# Substitutions in a nanobody directed at a TusA family sulfurtransferase

Our target is a sulfurtransferase TusA family protein from Reinekea.

Target sequence: MSVHQNHTEQESRLRIDTKTMRCPMPLLKLKMALSQCQVGTCIELEATDAGSKKDIPAYIELTKHRLVEQRDADGVYTFCIIKGE

Starting nanobody, numbered sequentially along the chain: QVQLQESGGGLVQAGGSLRLSCAASGSISKDGLLTWYRQAPGKQREWVATMLDYGLPLYASSVEGRFTLSRDNAKNTVYLQMNSLKPEDTAVYYCNLLERFQWYWGQGTQVTVSS

Predicted structure:
């Protein structure tokens, strides 16, 4: 992944696939990605771990980031989070 | 360089309690995460509990309601209070720190719960 800003102009989202991971790894991967990206970045995270349904929203609620979408489709949970300040 | 020291393990009867401690000897950033894992003989290491930022504890479903995390920021120490212990809780308990993309592990402390 490049740290050069100009190469991400056409896509302002990061995708994180944690479908093979168990709690607490999906949340930890999300936290790491949030620490590395710019304000305004949209992170789309996929998980299959049932604990993520509770843990990710609970964590984001304590931060300045925004959980803007949460879906459950066939046991795949998708979270869309906008990096806040 | 961070070093982790677990303590508080031992032998206890079912229904009893133990308190584990994990003390970190170095500086930990605000983003550092202290986690308890456990590994029973012949089984994979399993997550037990994590102390997140803002003082939010997370627990594995198998221990929720029985185990409680707490943190002493002045001592860089996380405690795992284990109540209503069951023989299934028998394992080596490991403290883990994730700090700046580095994983640090303690040596482990044995918890044995007799029936």

Every structure and binding effect here is computed rather than measured.

## Step 1: L33Y

Against the target, the L33Y variant is predicted to perform on par with the starting design, our first baseline. The binder's Leu33, in CDR1, rests against target Leu28 and Lys31. The tyrosine variant cannot be placed reliably, so we cannot say where its larger ring goes. We keep leucine.

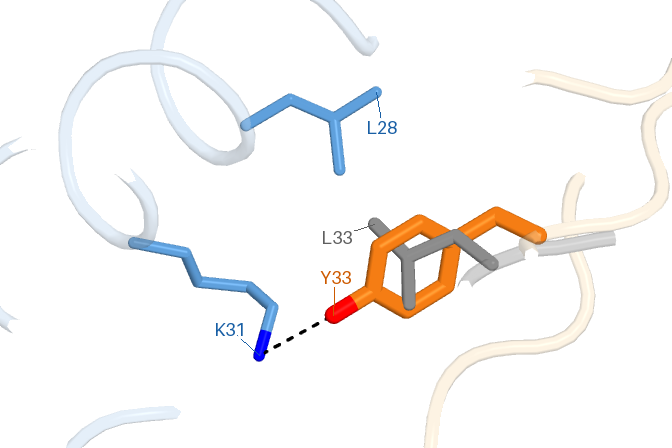
L33Y beside target Leu28 and Lys31, with the old side chain gray, the new one orange and the target's residues blue. These views use one predicted model apiece and draw its polar contacts as dashes; the text goes by what most predictions agree on, which may be fewer bonds.

## Step 2: L56S and L98R

For L56S with L98R, the predicted outcome is a loss of affinity. The binder's Leu56, in CDR2, lies against target Tyr59 and Leu62, while its Leu98, in CDR3, meets target Met32. The new geometry is uncertain, but a small polar serine and a charged arginine plausibly cover these greasy surfaces less well. Neither is kept.

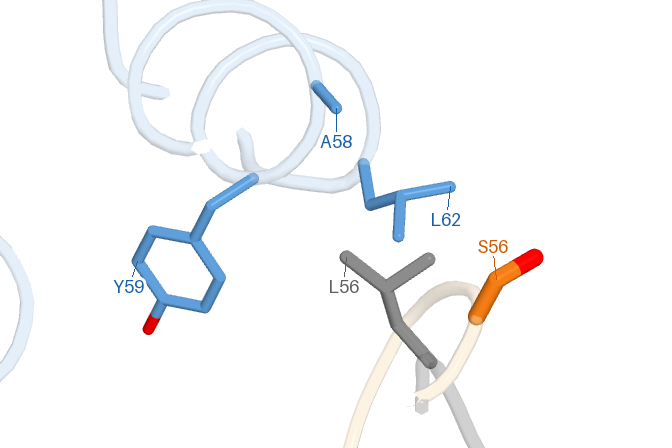
L56S laid onto the earlier design's pose, near target Ala58, Tyr59 and Leu62.

## Step 3: L33I and D53Y

With L33I and D53Y, the model expects binding to fall. The binder's Asp53, in CDR2, forms a salt bridge with target Lys31, and both touches and hydrogen-bonds to target Tyr59. Tyrosine lacks the charge for that bridge. We have no dependable structure, though, and the branched isoleucine at 33 may share the blame. The baseline stands.

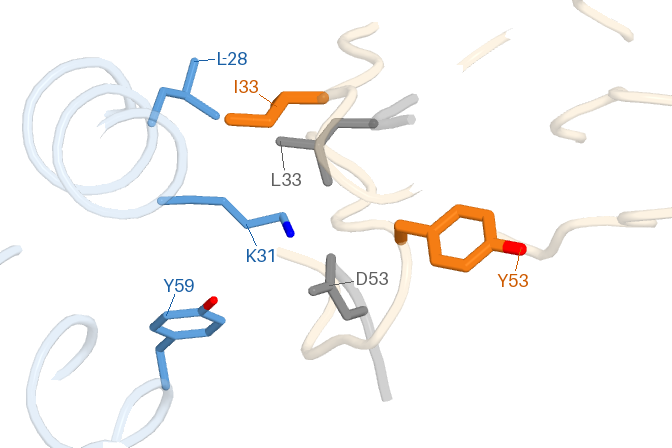
D53Y and L33I with target Leu28, Lys31 and Tyr59.

## Step 4: D53T and Y54F

The computed effect of D53T with Y54F is unfavorable for binding. Threonine removes the charge facing target Lys31, and phenylalanine drops the hydroxyl from the binder's Tyr54, which leans on target Leu62 and Thr63. Either loss could matter, and the variant's contacts are unresolved. We discard both.

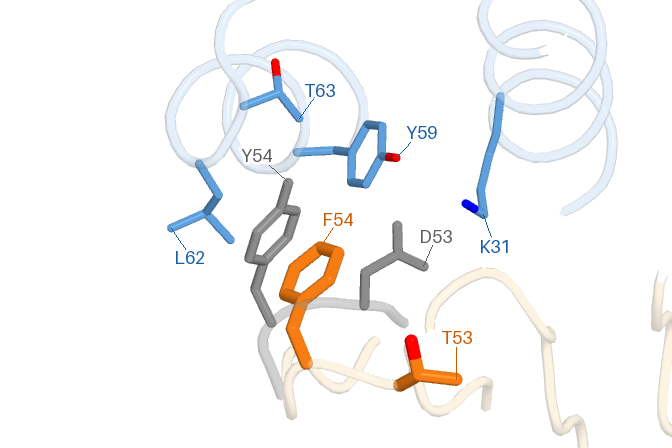
D53T and Y54F superimposed on the earlier design's pose, with target Lys31, Tyr59, Leu62 and Thr63.

## Step 5: D53E and L58R

If the binder is given D53E and L58R, it is expected to bind the target worse. Glutamate keeps the charge at 53 but reaches farther. The binder's Leu58 touches target Leu27 and Asp55, so you might imagine an arginine there pairing with the aspartate. No trustworthy structure supports that idea, and we keep the baseline.

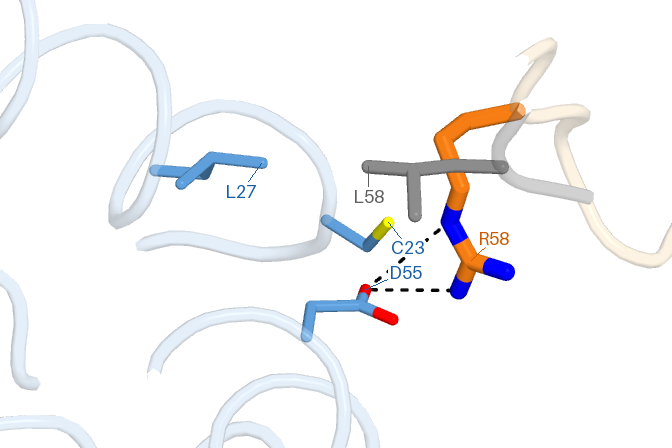
L58R with target Cys23, Leu27 and Asp55.

## Step 6: D53I

The D53I variant performs worse than the baseline in the prediction. This time the binder's position 53 changes alone. Although its placement is unclear, isoleucine can offer neither a salt bridge to target Lys31 nor a side-chain hydrogen bond to target Tyr59, which suggests that those polar contacts matter. Asp53 stays.

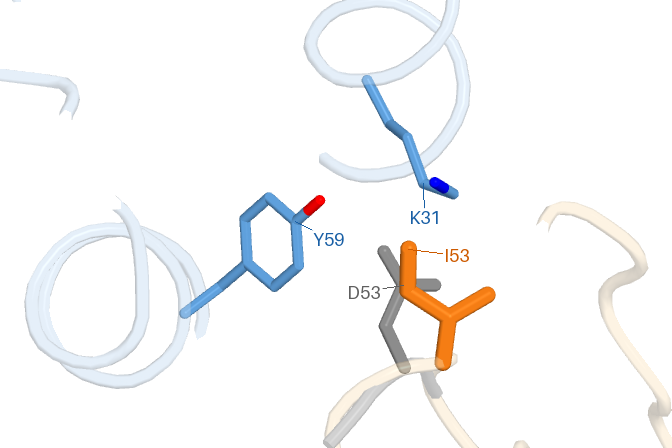
D53I laid onto the earlier design's pose, beside target Lys31 and Tyr59.

## Step 7: L56F and F101Q

For L56F with F101Q, the predicted outcome is a gain of affinity. The binder's Phe56 keeps leucine's contacts with target Tyr59 and Leu62 and adds target Ala58, so the ring seems to cover more of that helix. In CDR3, Phe101 lay against target Met32 and Gln36, and Gln101 retains the methionine contact. We cannot divide the credit, and both substitutions enter the baseline.

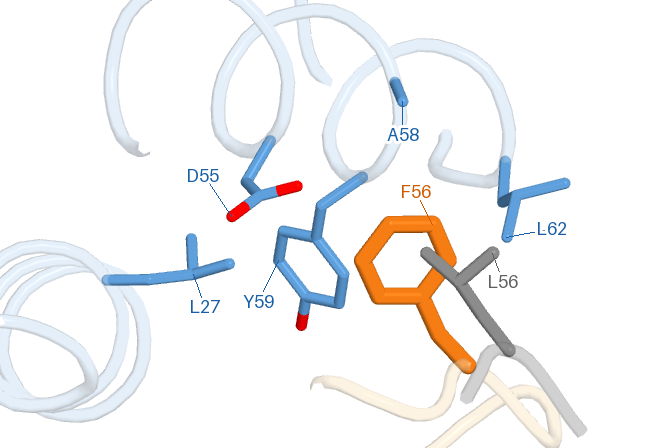
L56F among target Leu27, Asp55, Ala58, Tyr59 and Leu62.

## Step 8: L33I and D53A

With L33I and D53A, the model expects binding to fall sharply. Both binder positions touch target Lys31 in the baseline. Alanine gives up the carboxylate that engages this lysine and target Tyr59, while isoleucine reshapes the neighboring surface. That is a plausible cause, though there is no reliable pose to check. We keep neither.

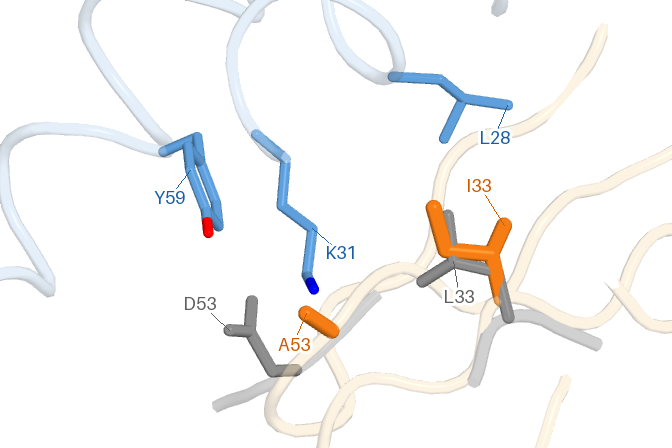
D53A and L33I overlaid on the earlier design's pose, with target Leu28, Lys31 and Tyr59.

## Step 9: F56Y and L58R

The computed effect of F56Y with L58R is strongly unfavorable for binding. One adds a hydroxyl to the ring covering target Ala58, Tyr59 and Leu62, and the other puts a charge where leucine met target Leu27. Burying polar groups may be costly here, but the arrangement is uncertain. The baseline is unchanged.

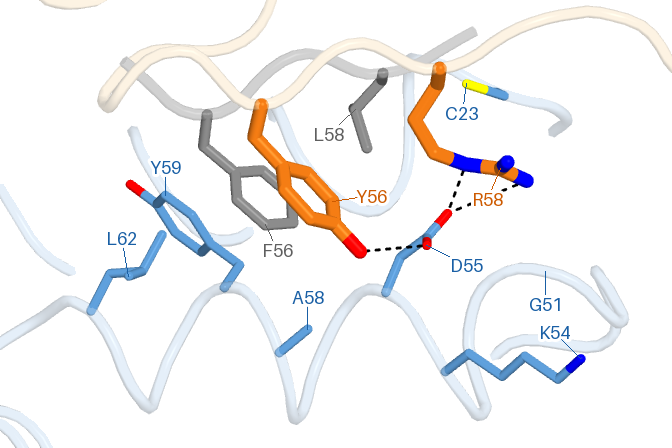
F56Y and L58R with target residues including Asp55, Ala58, Tyr59 and Leu62.

## Step 10: L33Y and L52T

Given L33Y and L52T, the binder is predicted to bind far worse. Its Leu52, in CDR2, sits against target Leu27 and Tyr59, and threonine is shorter and more polar. Since L33Y was neutral on the starting design, suspicion falls on threonine or on the combination, though no clear structure emerges. Both are dropped.

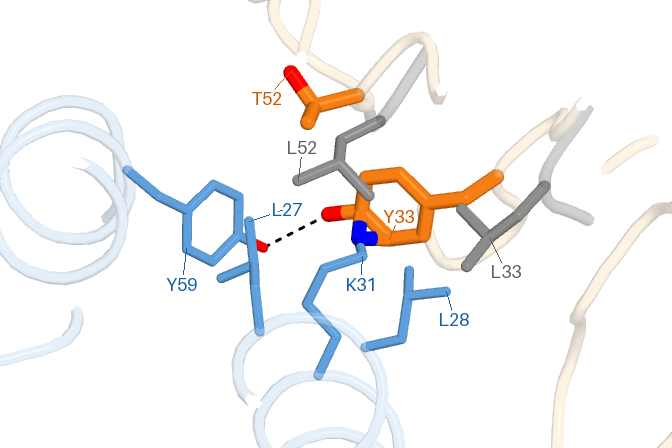
L33Y and L52T with target Leu27, Leu28, Lys31 and Tyr59.

## Step 11: L52I and D53S

Against the target, the variant with L52I and D53S is modelled as worse than the baseline. Isoleucine keeps binder position 52 hydrophobic, but serine cannot replace the salt bridge to target Lys31. With the new contacts unknown, either could be responsible, and neither goes forward.

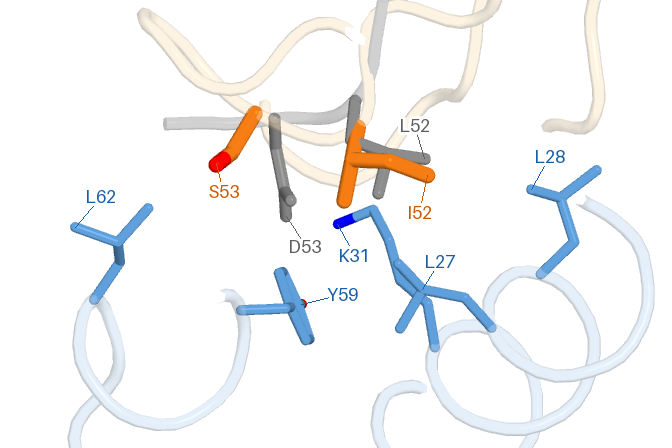
L52I and D53S with target Leu27, Leu28, Lys31, Tyr59 and Leu62.

## Step 12: L52I

For L52I alone, the predicted outcome is a loss of affinity. Isoleucine is as large as leucine but branches closer to the backbone, so shape appears to matter beside target Leu27 and Tyr59. The structure is too uncertain to show how. We stay with the baseline.

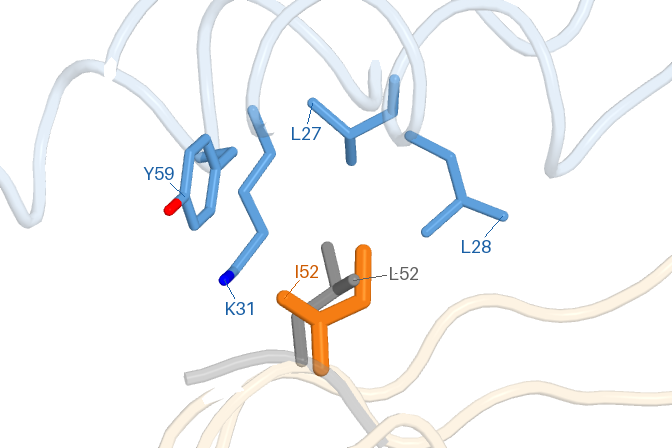
L52I with target Leu27, Leu28, Lys31 and Tyr59.

## Step 13: L58I

For L58I, the model expects binding to hold. The binder's Ile58 keeps leucine's contacts with target Leu27 and Asp55 and also reaches target Pro24, in a loop. Notice that an added contact need not bring a predicted gain. The substitution is not adopted at this step.

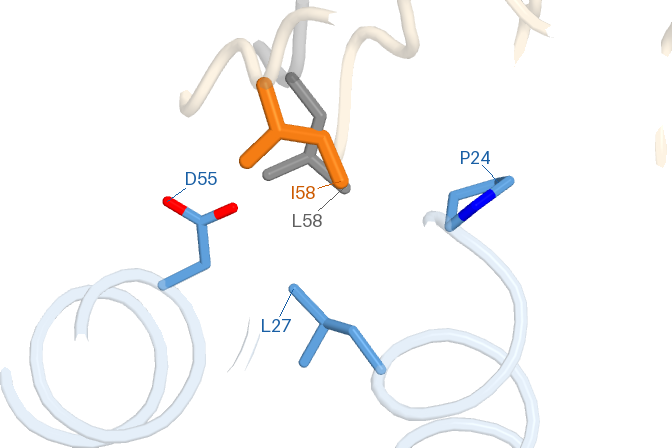
L58I with target Pro24, Leu27 and Asp55.

## Step 14: L33A and L52I

The computed effect of L33A with L52I is strongly favorable for binding. The binder's Ala33 only grazes target Leu28 and Lys31, and its Ile52 now reaches both, along with target Leu27 and Tyr59. Remember that L52I alone was unfavorable. Perhaps shrinking residue 33 gives isoleucine room, although we have not seen alanine alone.

The surroundings shift too. Binder Asp31 trades its salt bridge with target Lys31 for a backbone hydrogen bond, and binder Tyr54 leaves target Leu62 and Thr63. In CDR3, Gln101 gains a hydrogen bond to target Ser35, and Trp103 gains contact with target Met25. This becomes the baseline.

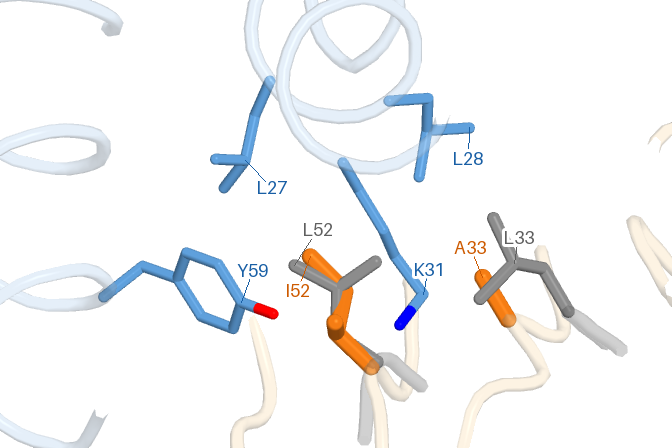
L52I and L33A with target Leu27, Leu28, Lys31 and Tyr59.

## Step 15: Q101F

If the binder is given Q101F, it is expected to bind worse. The restored phenylalanine still lies against target Met32 and Gln36, but glutamine's hydrogen bonds to target Ser35 and the Met32 backbone are gone. This stretch of helix seems to reward a side chain that can both pack and hydrogen-bond, so we keep Gln101.

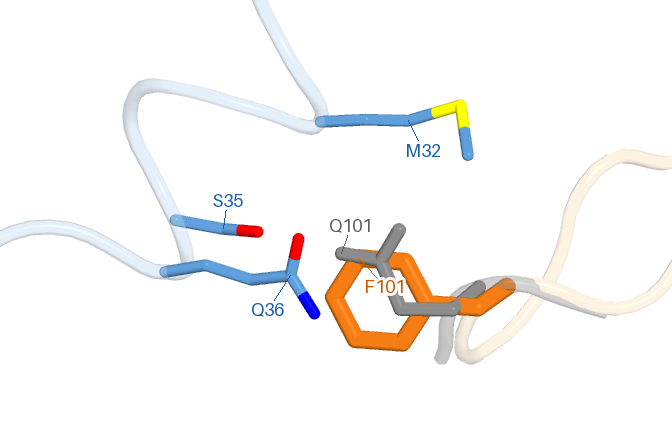
Q101F with target Met32, Ser35 and Gln36.

## Step 16: L58I

On the present baseline, the L58I variant is predicted to perform better. Ile58 keeps contact with target Asp55 and loses target Leu27, while target Leu28 passes from the binder's Ile52 to its Leu98. These contacts do not readily explain the gain. The same substitution was neutral before residues 33 and 52 changed, so its value apparently depends on context. We carry it forward.

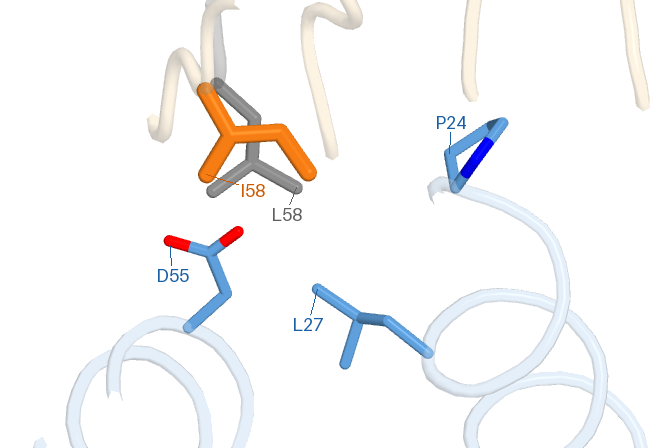
L58I beside target Pro24, Leu27 and Asp55.

## Step 17: T35V and I52Q

For T35V with I52Q, the predicted outcome is a large loss of affinity. The binder's Thr35 only brushes target Pro24 and Leu28, and valine brushes just the proline. At binder position 52, glutamine holds on to target Leu27 but loses Lys31 and Tyr59.

Binder Tyr54 settles against target Tyr59, Leu62 and Thr63, yet binder Gln101 loses its hydrogen bonds and its contact with target Gln36. A polar amide amid hydrophobic packing may unsettle the whole interface, though valine could contribute. We keep neither.

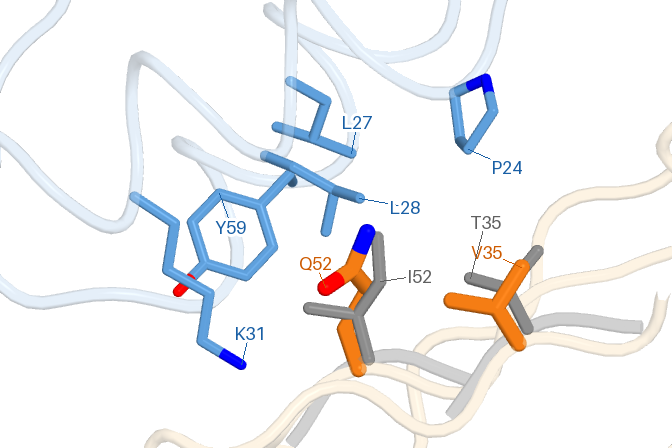
I52Q and T35V with target Pro24, Leu27, Leu28, Lys31 and Tyr59.

## Step 18: G55R and P57I

With G55R and P57I, the model expects binding to rise. Neither original CDR2 residue has a consistent contact with the target. Arg55 now hydrogen-bonds to the backbone of target Leu62, while Ile57 still makes no lasting contact.

Binder Phe56 extends onto target Leu27 and Asp55, and target Leu28 returns from binder Leu98 to Ile52. Replacing a glycine and a proline may reshape the loop, so the new hydrogen bond need not be the whole explanation. Both substitutions are kept.

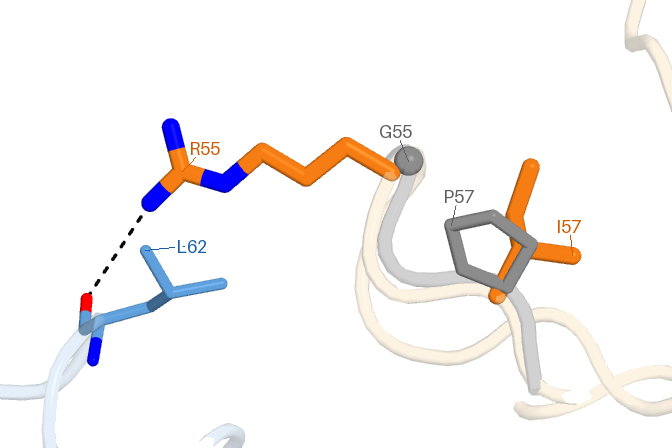
G55R and P57I with target Leu62.

## The design with L33A, L52I, G55R, L56F, P57I, L58I and F101Q

This last baseline is the best design overall. It is predicted to bind far better than the start, and its interface is modelled with confidence.

Final sequence: QVQLQESGGGLVQAGGSLRLSCAASGSISKDGALTWYRQAPGKQREWVATMIDYRFIIYASSVEGRFTLSRDNAKNTVYLQMNSLKPEDTAVYYCNLLERQQWYWGQGTQVTVSS

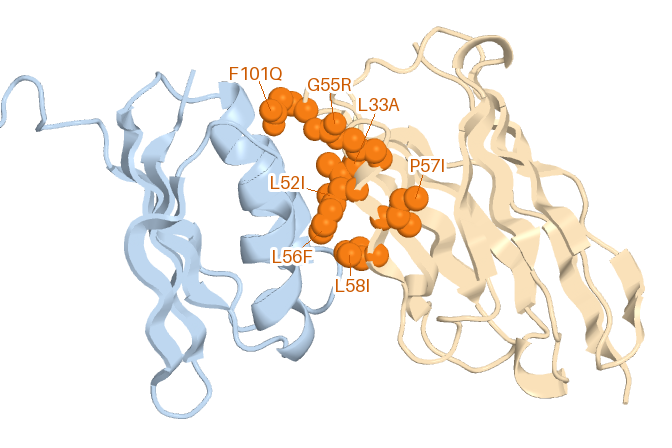
The whole final complex, with the target pale blue, the binder pale orange and the side chains that differ from the start as orange spheres.

So what does this target want? At the center, the predictions favor aspartate at binder position 53, engaging target Lys31 and Tyr59. Beside it they favor a hydrophobic residue at 52, best as isoleucine paired with a small alanine at 33, covering target Leu27 and Leu28 as well.

Along the rest of CDR2, the favored combination has Phe56 spread over the helix bearing target Tyr59, Arg55 reaching the target backbone, and isoleucines at 57 and 58. In CDR3, it has Gln101 hydrogen-bonding to target Met32 and Ser35, with hydrophobic Leu98 and Trp103 covering the target's methionines. Framework Trp47, never varied, rests on target Cys23 and Pro24.

The predictions argue against replacing binder Asp53, and against Ile52 while Leu33 remains. They also disfavor variants with polar or charged residues at binder positions 52, 56, 58 or 98, though each of those came with a second substitution. Above all, they favor judging neighbors together, because a side chain that costs predicted affinity alone can belong to a much better pair.